The surface covered by the binder was a mostly helical patch on a DUF3820 family protein from Verrucomicrobiota. Phenylalanine, leucine, isoleucine, valine and methionine side chains made it largely hydrophobic, with two acidic residues and a lysine at its edge.

Target sequence: MTDIEREDFRNLLGEIGKMRMPFGKYGPAGVPPRGMPIYDLPPEYLSWFKQRGFPKGRLGELLAVVCEIKDVGMDMVFDPLREANGGRVTYRVKRPRERNFPDSGE

Starting design, an 89-residue minibinder: SEEEEEELEEEIERLVRQIIRLLRRIKRNKNSPSSKRFVKRMEMALPAIMQRKMPKRMVVILLFLLLNNVKQYIREHMGEDEEEEEEEQ

Binder helix 2 lay against target Val72, Met74 and Met76, while helix 3 extended from target Phe9, Leu12 and Leu13 across to Glu68, Ile69 and Met74. From the loop between these helices, binder Arg52 formed salt bridges with target Glu68 and Asp71.

All structures and binding changes were computed, not measured. Each mutant was made from, and compared with, the best design so far, called the parent.

## Mutant 1: position 61

The edit p.Ile61Met was predicted to leave binding about the same. On binder helix 3, isoleucine had rested against target Phe9 and Leu12; methionine kept both and also reached Val65. The flexible hydrophobic chain seemed an adequate substitute, but it offered no advantage and was not kept.

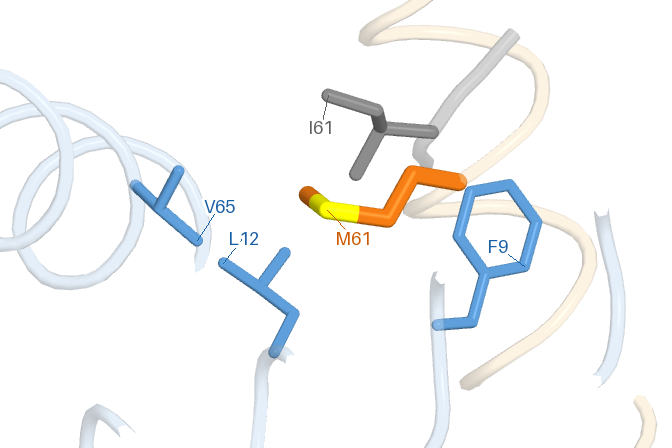
The p.Ile61Met edit beside target Phe9, Leu12 and Val65, with the old side chain gray, the new one orange and target residues blue. Dashes in these pictures mark polar contacts in a single prediction; the text goes by what most predictions agree on, which may be fewer bonds.

## Mutant 2: positions 48 and 62

Together, p.Ala48Gly + p.Leu62Lys were predicted to impair binding severely. Binder Ala48 had touched target Val72, and binder Leu62 had nestled among target Glu68, Ile69 and Val72. The mutant could not be placed reliably and was discarded. Glycine may have loosened helix 2, or lysine may have brought charge into a greasy site.

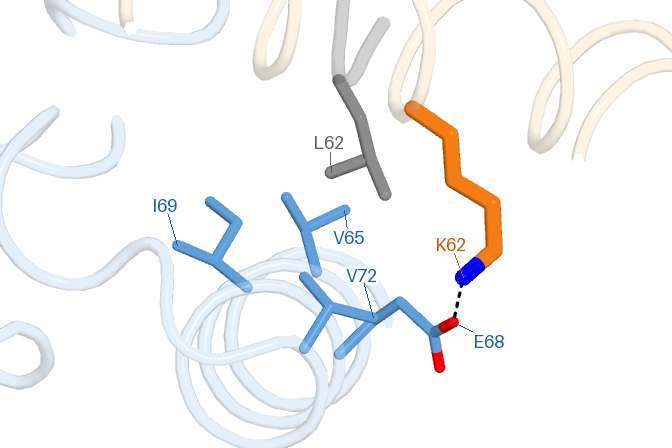
The p.Leu62Lys edit with target Val65, Glu68, Ile69 and Val72.

## Mutant 3: position 66

The exchange p.Leu66Ile was predicted to impair binding. Leucine on binder helix 3 had met target Met74, whereas isoleucine gave no dependable complex. Because the two are isomers, shape was a likelier cause than size: isoleucine branches closer to the backbone and suits a helix less well. Leucine stayed.

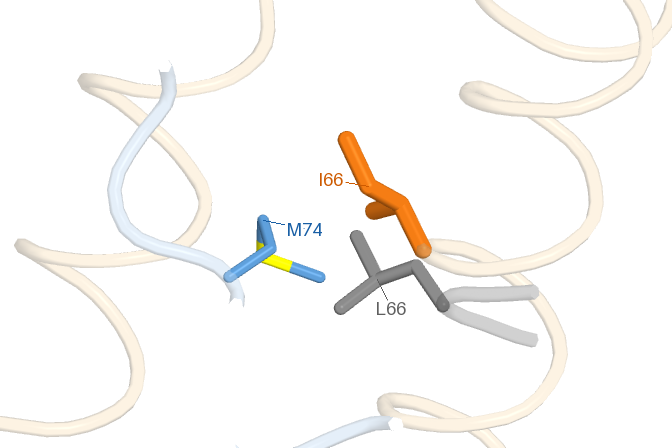
The p.Leu66Ile edit next to target Met74.

## Mutant 4: position 49

With p.Ile49Phe, binding was predicted to be impaired, and the parent was retained. Isoleucine on binder helix 2 had spanned target Val72 and Met74. The mutant's position on the target was uncertain, but a rigid ring may have been too bulky to lie between those side chains.

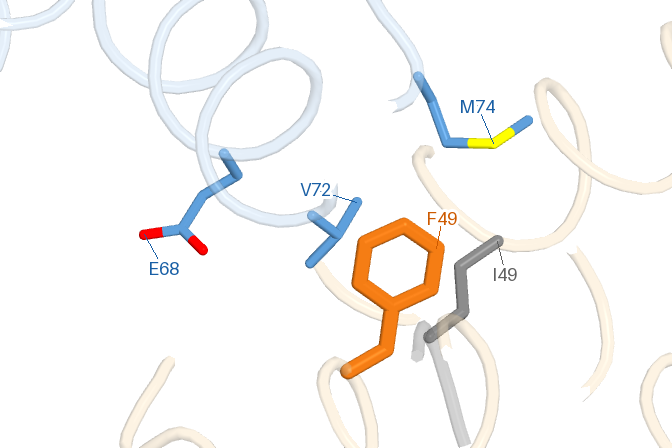
The p.Ile49Phe edit with target Glu68, Val72 and Met74.

## Mutant 5: position 54

The edit p.Met54Phe was predicted to impair binding greatly and was dropped. Methionine in the binder's loop had only grazed target Glu68, yet its replacement left no trustworthy binding arrangement. So slight a contact did not explain the loss; perhaps the loop could not accommodate a ring.

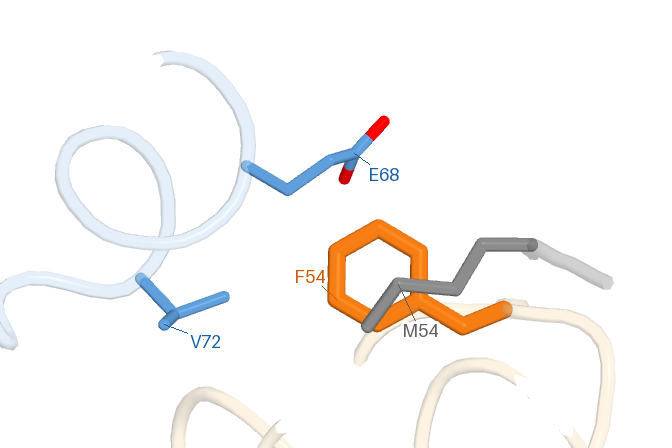
The p.Met54Phe edit near target Glu68 and Val72.

## Mutant 6: positions 62 and 66

A large impairment of binding was predicted for p.Leu62Asn + p.Leu66Asp. The two binder leucines had together covered target Glu68, Ile69, Val72 and Met74, and no credible complex emerged without them. Burying an amide or a carboxylate against mostly nonpolar atoms probably cost too much lost hydration. Neither edit was kept.

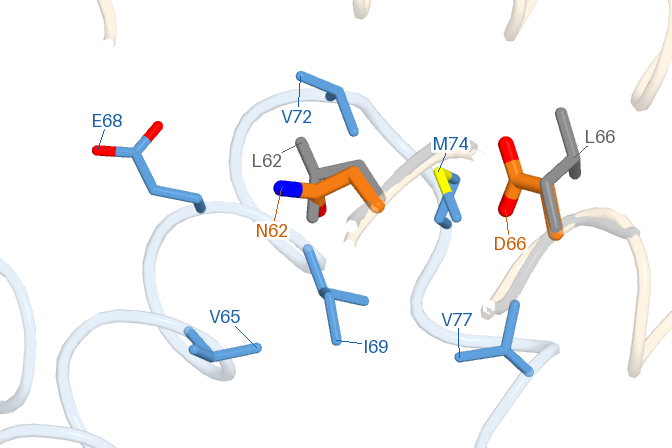
The p.Leu62Asn + p.Leu66Asp mutant laid onto the parent's pose, with target Glu68, Ile69, Val72 and Met74.

## Mutant 7: position 62

On its own, p.Leu62Trp was predicted to impair binding sharply. Leucine's fit against target Glu68, Ile69 and Val72 gave way to an uncertain placement, and the edit was rejected. Hydrophobicity alone was apparently insufficient here, with the broad indole likely exceeding the available space.

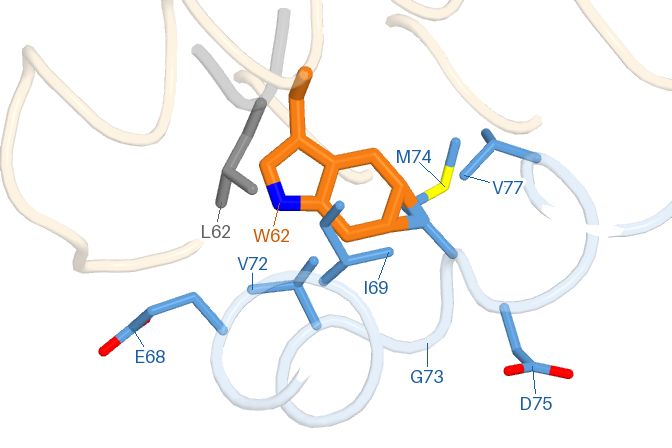
The p.Leu62Trp edit among target Glu68, Ile69, Val72, Met74 and their neighbors.

## Mutant 8: position 66

The substitution p.Leu66Phe was predicted to impair binding and was set aside. No reliable geometry replaced the leucine's contact with target Met74. Taken with the isoleucine result, this suggested that the site favored leucine's particular shape over either different branching or extra bulk.

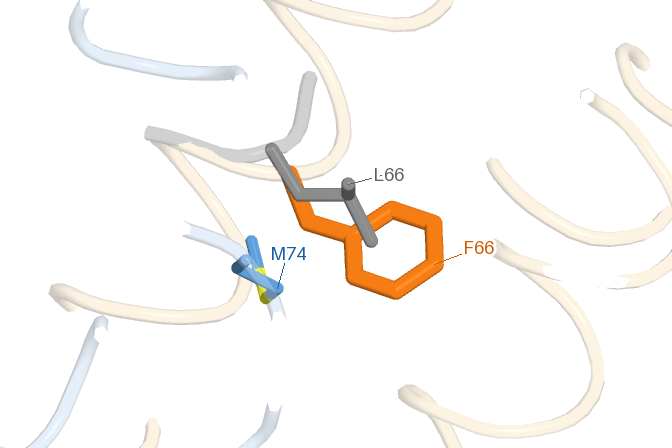
The p.Leu66Phe edit beside target Met74.

## Mutant 9: position 45

The edit p.Ala45Val was predicted to improve binding greatly. Like alanine, valine on binder helix 2 leaned on target Met74, and elsewhere binder Met58 gained a contact with target Ala64. Valine's two additional methyl groups plausibly filled spare room beside the target methionine, tightening an existing hydrophobic contact. This mutant became the parent.

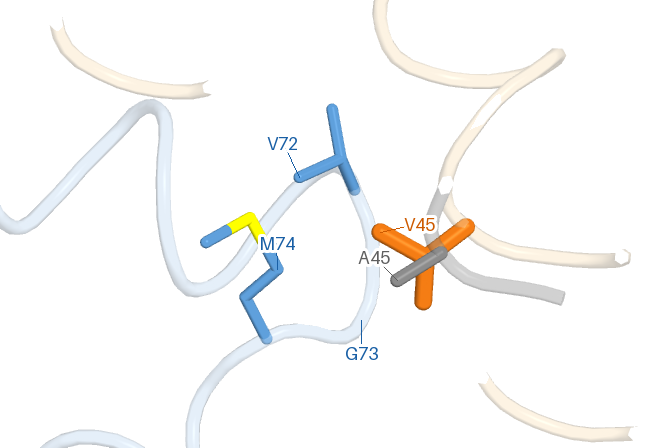
The p.Ala45Val edit with target Val72, Gly73 and Met74.

## Mutant 10: position 65

Introducing p.Leu65Trp was predicted to impair binding severely. Leucine on binder helix 3 had bridged target Leu13 and Ile69, two residues distant in sequence but close in the fold. Tryptophan yielded no convincing complex, possibly because its fused rings held the helix away from that junction. The parent stood.

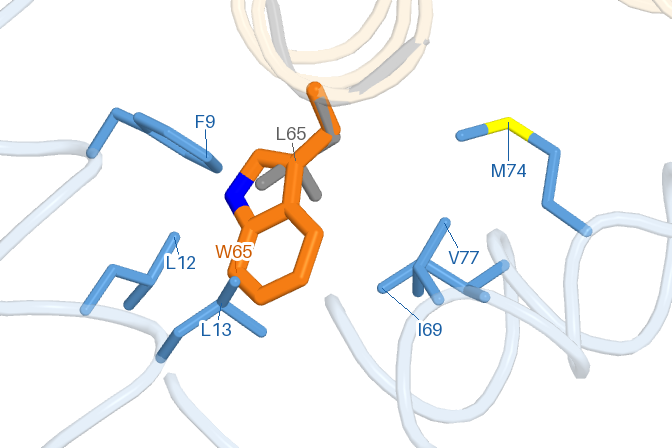
The p.Leu65Trp mutant superimposed on the parent's pose, with target Phe9, Leu13, Ile69 and Met74.

## Mutant 11: positions 62 and 64

The pair p.Leu62Tyr + p.Phe64Ile was predicted to impair binding heavily and was discarded. In the parent, binder Leu62 touched target Glu68, Ile69, Val72 and Met74, while binder Phe64 lay against target Arg6. The mutant's contacts could not be established. Crowding by tyrosine would echo the tryptophan result at binder position 62, although losing the phenylalanine ring may also have mattered.

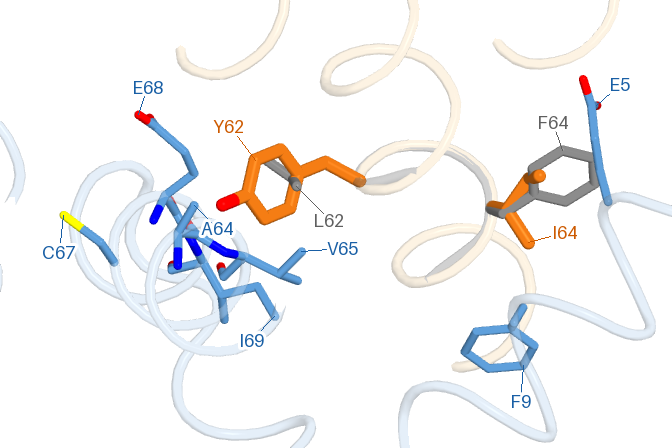
The p.Leu62Tyr + p.Phe64Ile mutant laid onto the parent's pose, with target Glu5, Phe9, Glu68 and Ile69.

## Mutant 12: positions 4 and 52

Binding was predicted to improve with p.Glu4Arg + p.Arg52Lys. On binder helix 1, glutamate had made no lasting contact, whereas arginine brushed target Met1 and Glu5. In the binder's loop, lysine preserved the salt bridges to target Glu68 and Asp71 and remained near the like-charged target Lys50, but gave up arginine's contact with target Val72.

Reversing a charge near a target glutamate may have helped, as may fitting a slimmer cation against the acidic pair. Neither edit was tested alone, and both passed into the new parent.

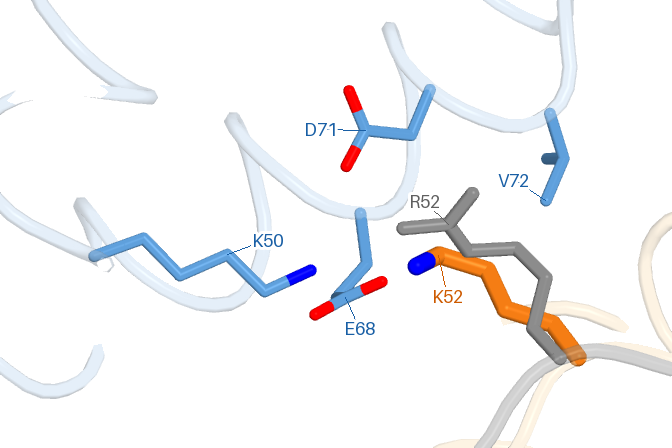
The p.Arg52Lys edit with target Lys50, Glu68, Asp71 and Val72.

## Mutant 13: positions 4 and 65

The combination p.Arg4Met + p.Leu65Tyr was predicted to impair binding greatly and was not kept. Methionine lost arginine's light contacts, and tyrosine met target Phe9 and Val77 instead of Leu13 and Ile69. The binder shifted, and its Met42, Lys52 and Met54 lost their packing against target Met76, Asp71 and Glu68, respectively. As with tryptophan, a ring may have fitted poorly at binder position 65, though the edits were not separated.

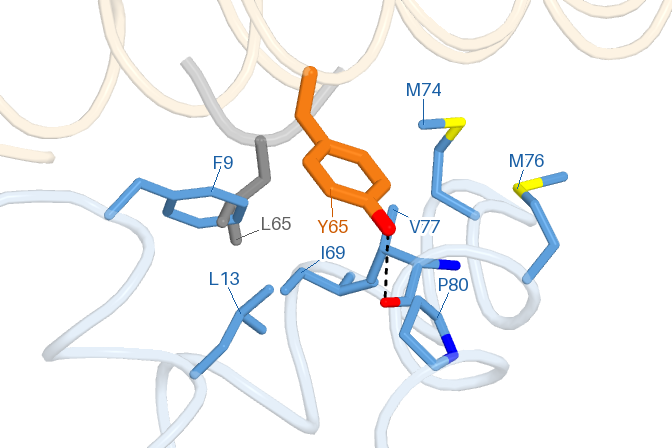
The p.Leu65Tyr edit with target Phe9, Leu13, Ile69 and Val77.

## Mutant 14: position 62

For p.Leu62Phe, the prediction was impaired binding. Phenylalanine retained leucine's target partners, Glu68, Ile69, Val72 and Met74, and binder Lys52 and Leu65 even gained contacts. However, binder Arg41, Met54 and Met58 parted from target Met76, Glu68 and Ala64, respectively. The ring seemed to fit only at the expense of surrounding packing, so leucine remained.

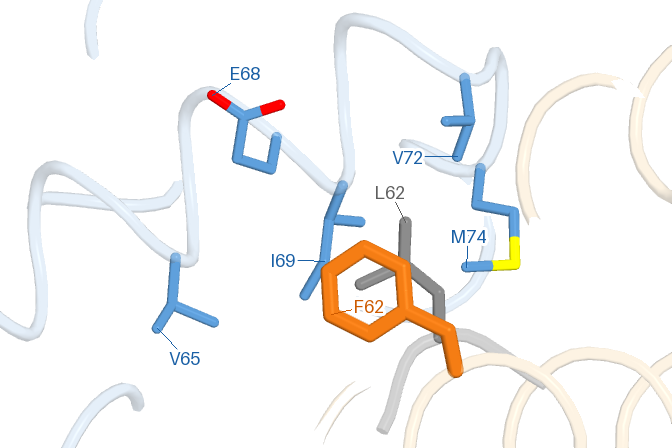
The p.Leu62Phe edit among target Val65, Glu68, Ile69, Val72 and Met74.

## Mutant 15: position 41

The edit p.Arg41Phe was predicted to impair binding and was rejected. On binder helix 2, phenylalanine kept arginine's contact with target Met76 and added Pro80 and Tyr91, while binder Phe64 reached target Met1. Meanwhile, binder Met42 and Asn69 lost target Met76 and Val77, respectively. Those losses, or removal of the positive charge, may have outweighed the new packing.

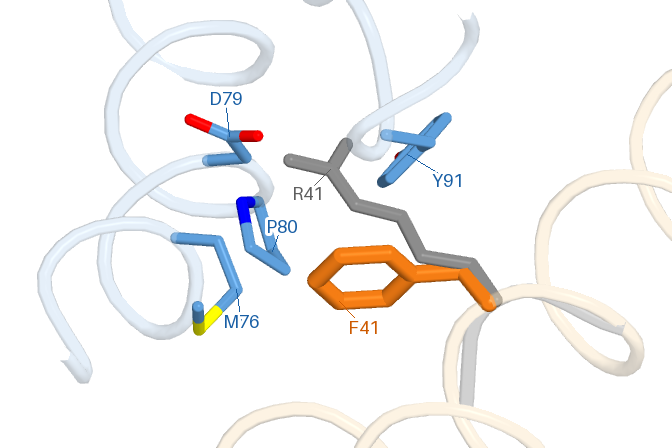
The p.Arg41Phe edit with target Met76, Asp79, Pro80 and Tyr91, the parent laid onto the mutant's pose.

## Mutant 16: position 44

No appreciable change in binding was predicted for p.Met44Arg. Neither side chain at this position on binder helix 2 engaged the target consistently, which probably explained why a charge was tolerated. Binder Ile61 picked up a contact with target Leu12, but the parent was retained.

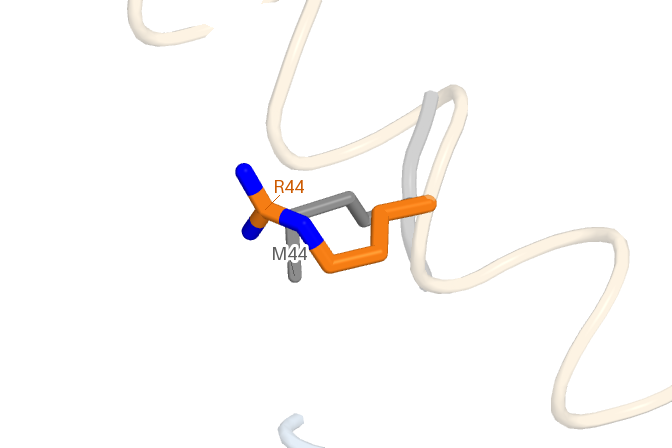
The p.Met44Arg edit, with no target residue close enough to be drawn.

## Mutant 17: positions 54 and 61

With p.Met54Leu + p.Ile61Lys, predicted binding stayed about level. Leucine preserved the binder loop's contact with target Glu68, and lysine kept target Phe9 while adding Leu12, presumably through its hydrocarbon stem. Binder Leu65 also gained target Leu12, whereas binder Lys52 and Leu62 lost packing against target Asp71 and Val72, respectively. Gains and losses appeared to cancel, and neither edit was carried forward.

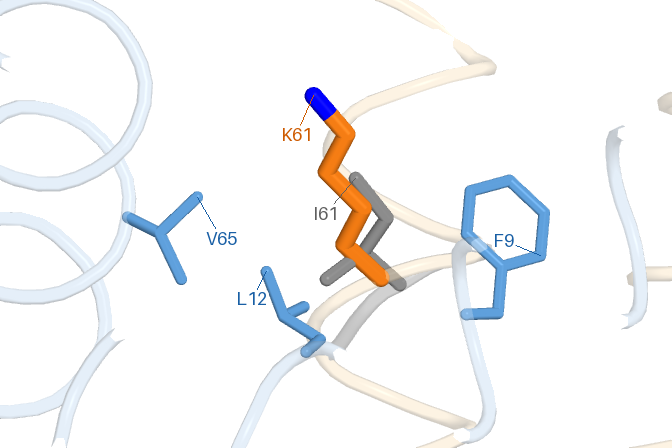
The p.Ile61Lys edit beside target Phe9, Leu12 and Val65.

## Mutant 18: positions 69 and 83

The edits p.Asn69Tyr + p.Glu83Asp were predicted to make little difference to binding. Tyrosine on binder helix 3 maintained asparagine's contact with target Val77 and extended to Met76, while neither acidic residue on helix 4 held a contact. The added packing may have been too peripheral to matter, and the edits were not adopted.

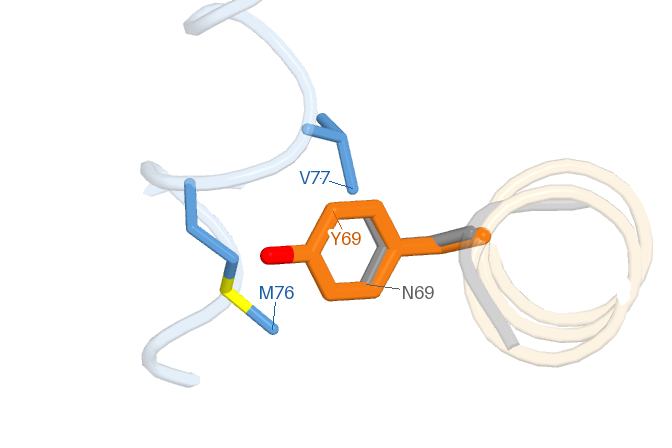
The p.Asn69Tyr edit with target Met76 and Val77.

## Mutant 19: positions 49 and 62

Combining p.Ile49Val + p.Leu62Gln was predicted to impair binding severely. Binder Ile49 and Leu62 had both pressed against target Val72 and Met74, and the mutant found no dependable placement. Valine removed a carbon and glutamine introduced a polar amide, either of which could have weakened this hydrophobic cluster. Both edits were dropped.

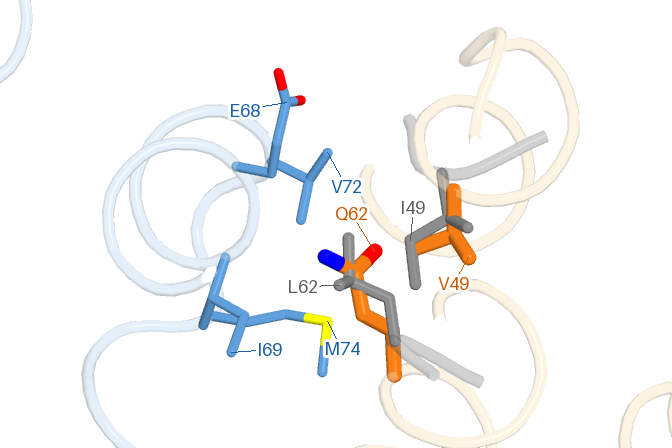
The p.Ile49Val + p.Leu62Gln edits with target Glu68, Ile69, Val72 and Met74.

## What the predictions favored

The best design was mutant 12, which carried p.Glu4Arg + p.Ala45Val + p.Arg52Lys and was predicted to bind far better than the starting design, with a confidently modelled interface.

Final sequence: SEEREEELEEEIERLVRQIIRLLRRIKRNKNSPSSKRFVKRMEMVLPAIMQKKMPKRMVVILLFLLLNNVKQYIREHMGEDEEEEEEEQ

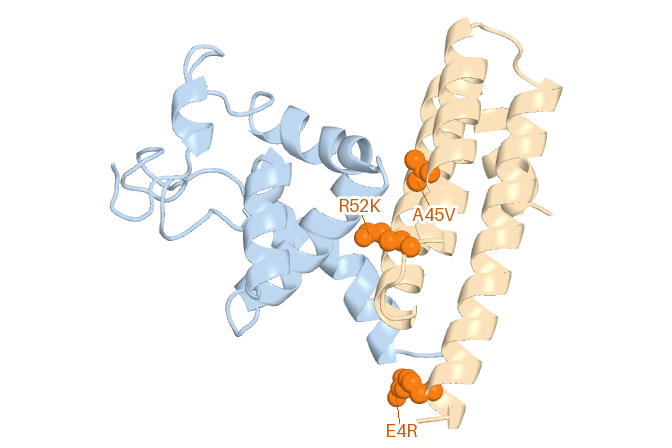
The whole final complex, with the target pale blue, the binder pale orange and side chains that differ from the start as orange spheres.

The predictions favored closely fitted aliphatic side chains over target Leu13, Ile69, Val72 and Met74. On the binder, that meant valine at position 45, isoleucine at 49 and leucines at 62, 65 and 66. The only edit predicted to help by itself was the small enlargement from alanine to valine beside target Met74. At the rim, the favored binder paired Lys52 with target Glu68 and Asp71 and placed Arg4 near target Glu5, although their separate contributions remained unknown.

Binder positions 44, 61 and 69 tolerated the replacements tried without predicted gain. The changes to avoid were aromatic rings at binder positions 41, 49, 54, 62, 65 and 66 and, on the evidence of paired edits only, polar or charged side chains at 62 and 66. On this surface, side-chain shape appeared to count for more than added bulk or additional contacts.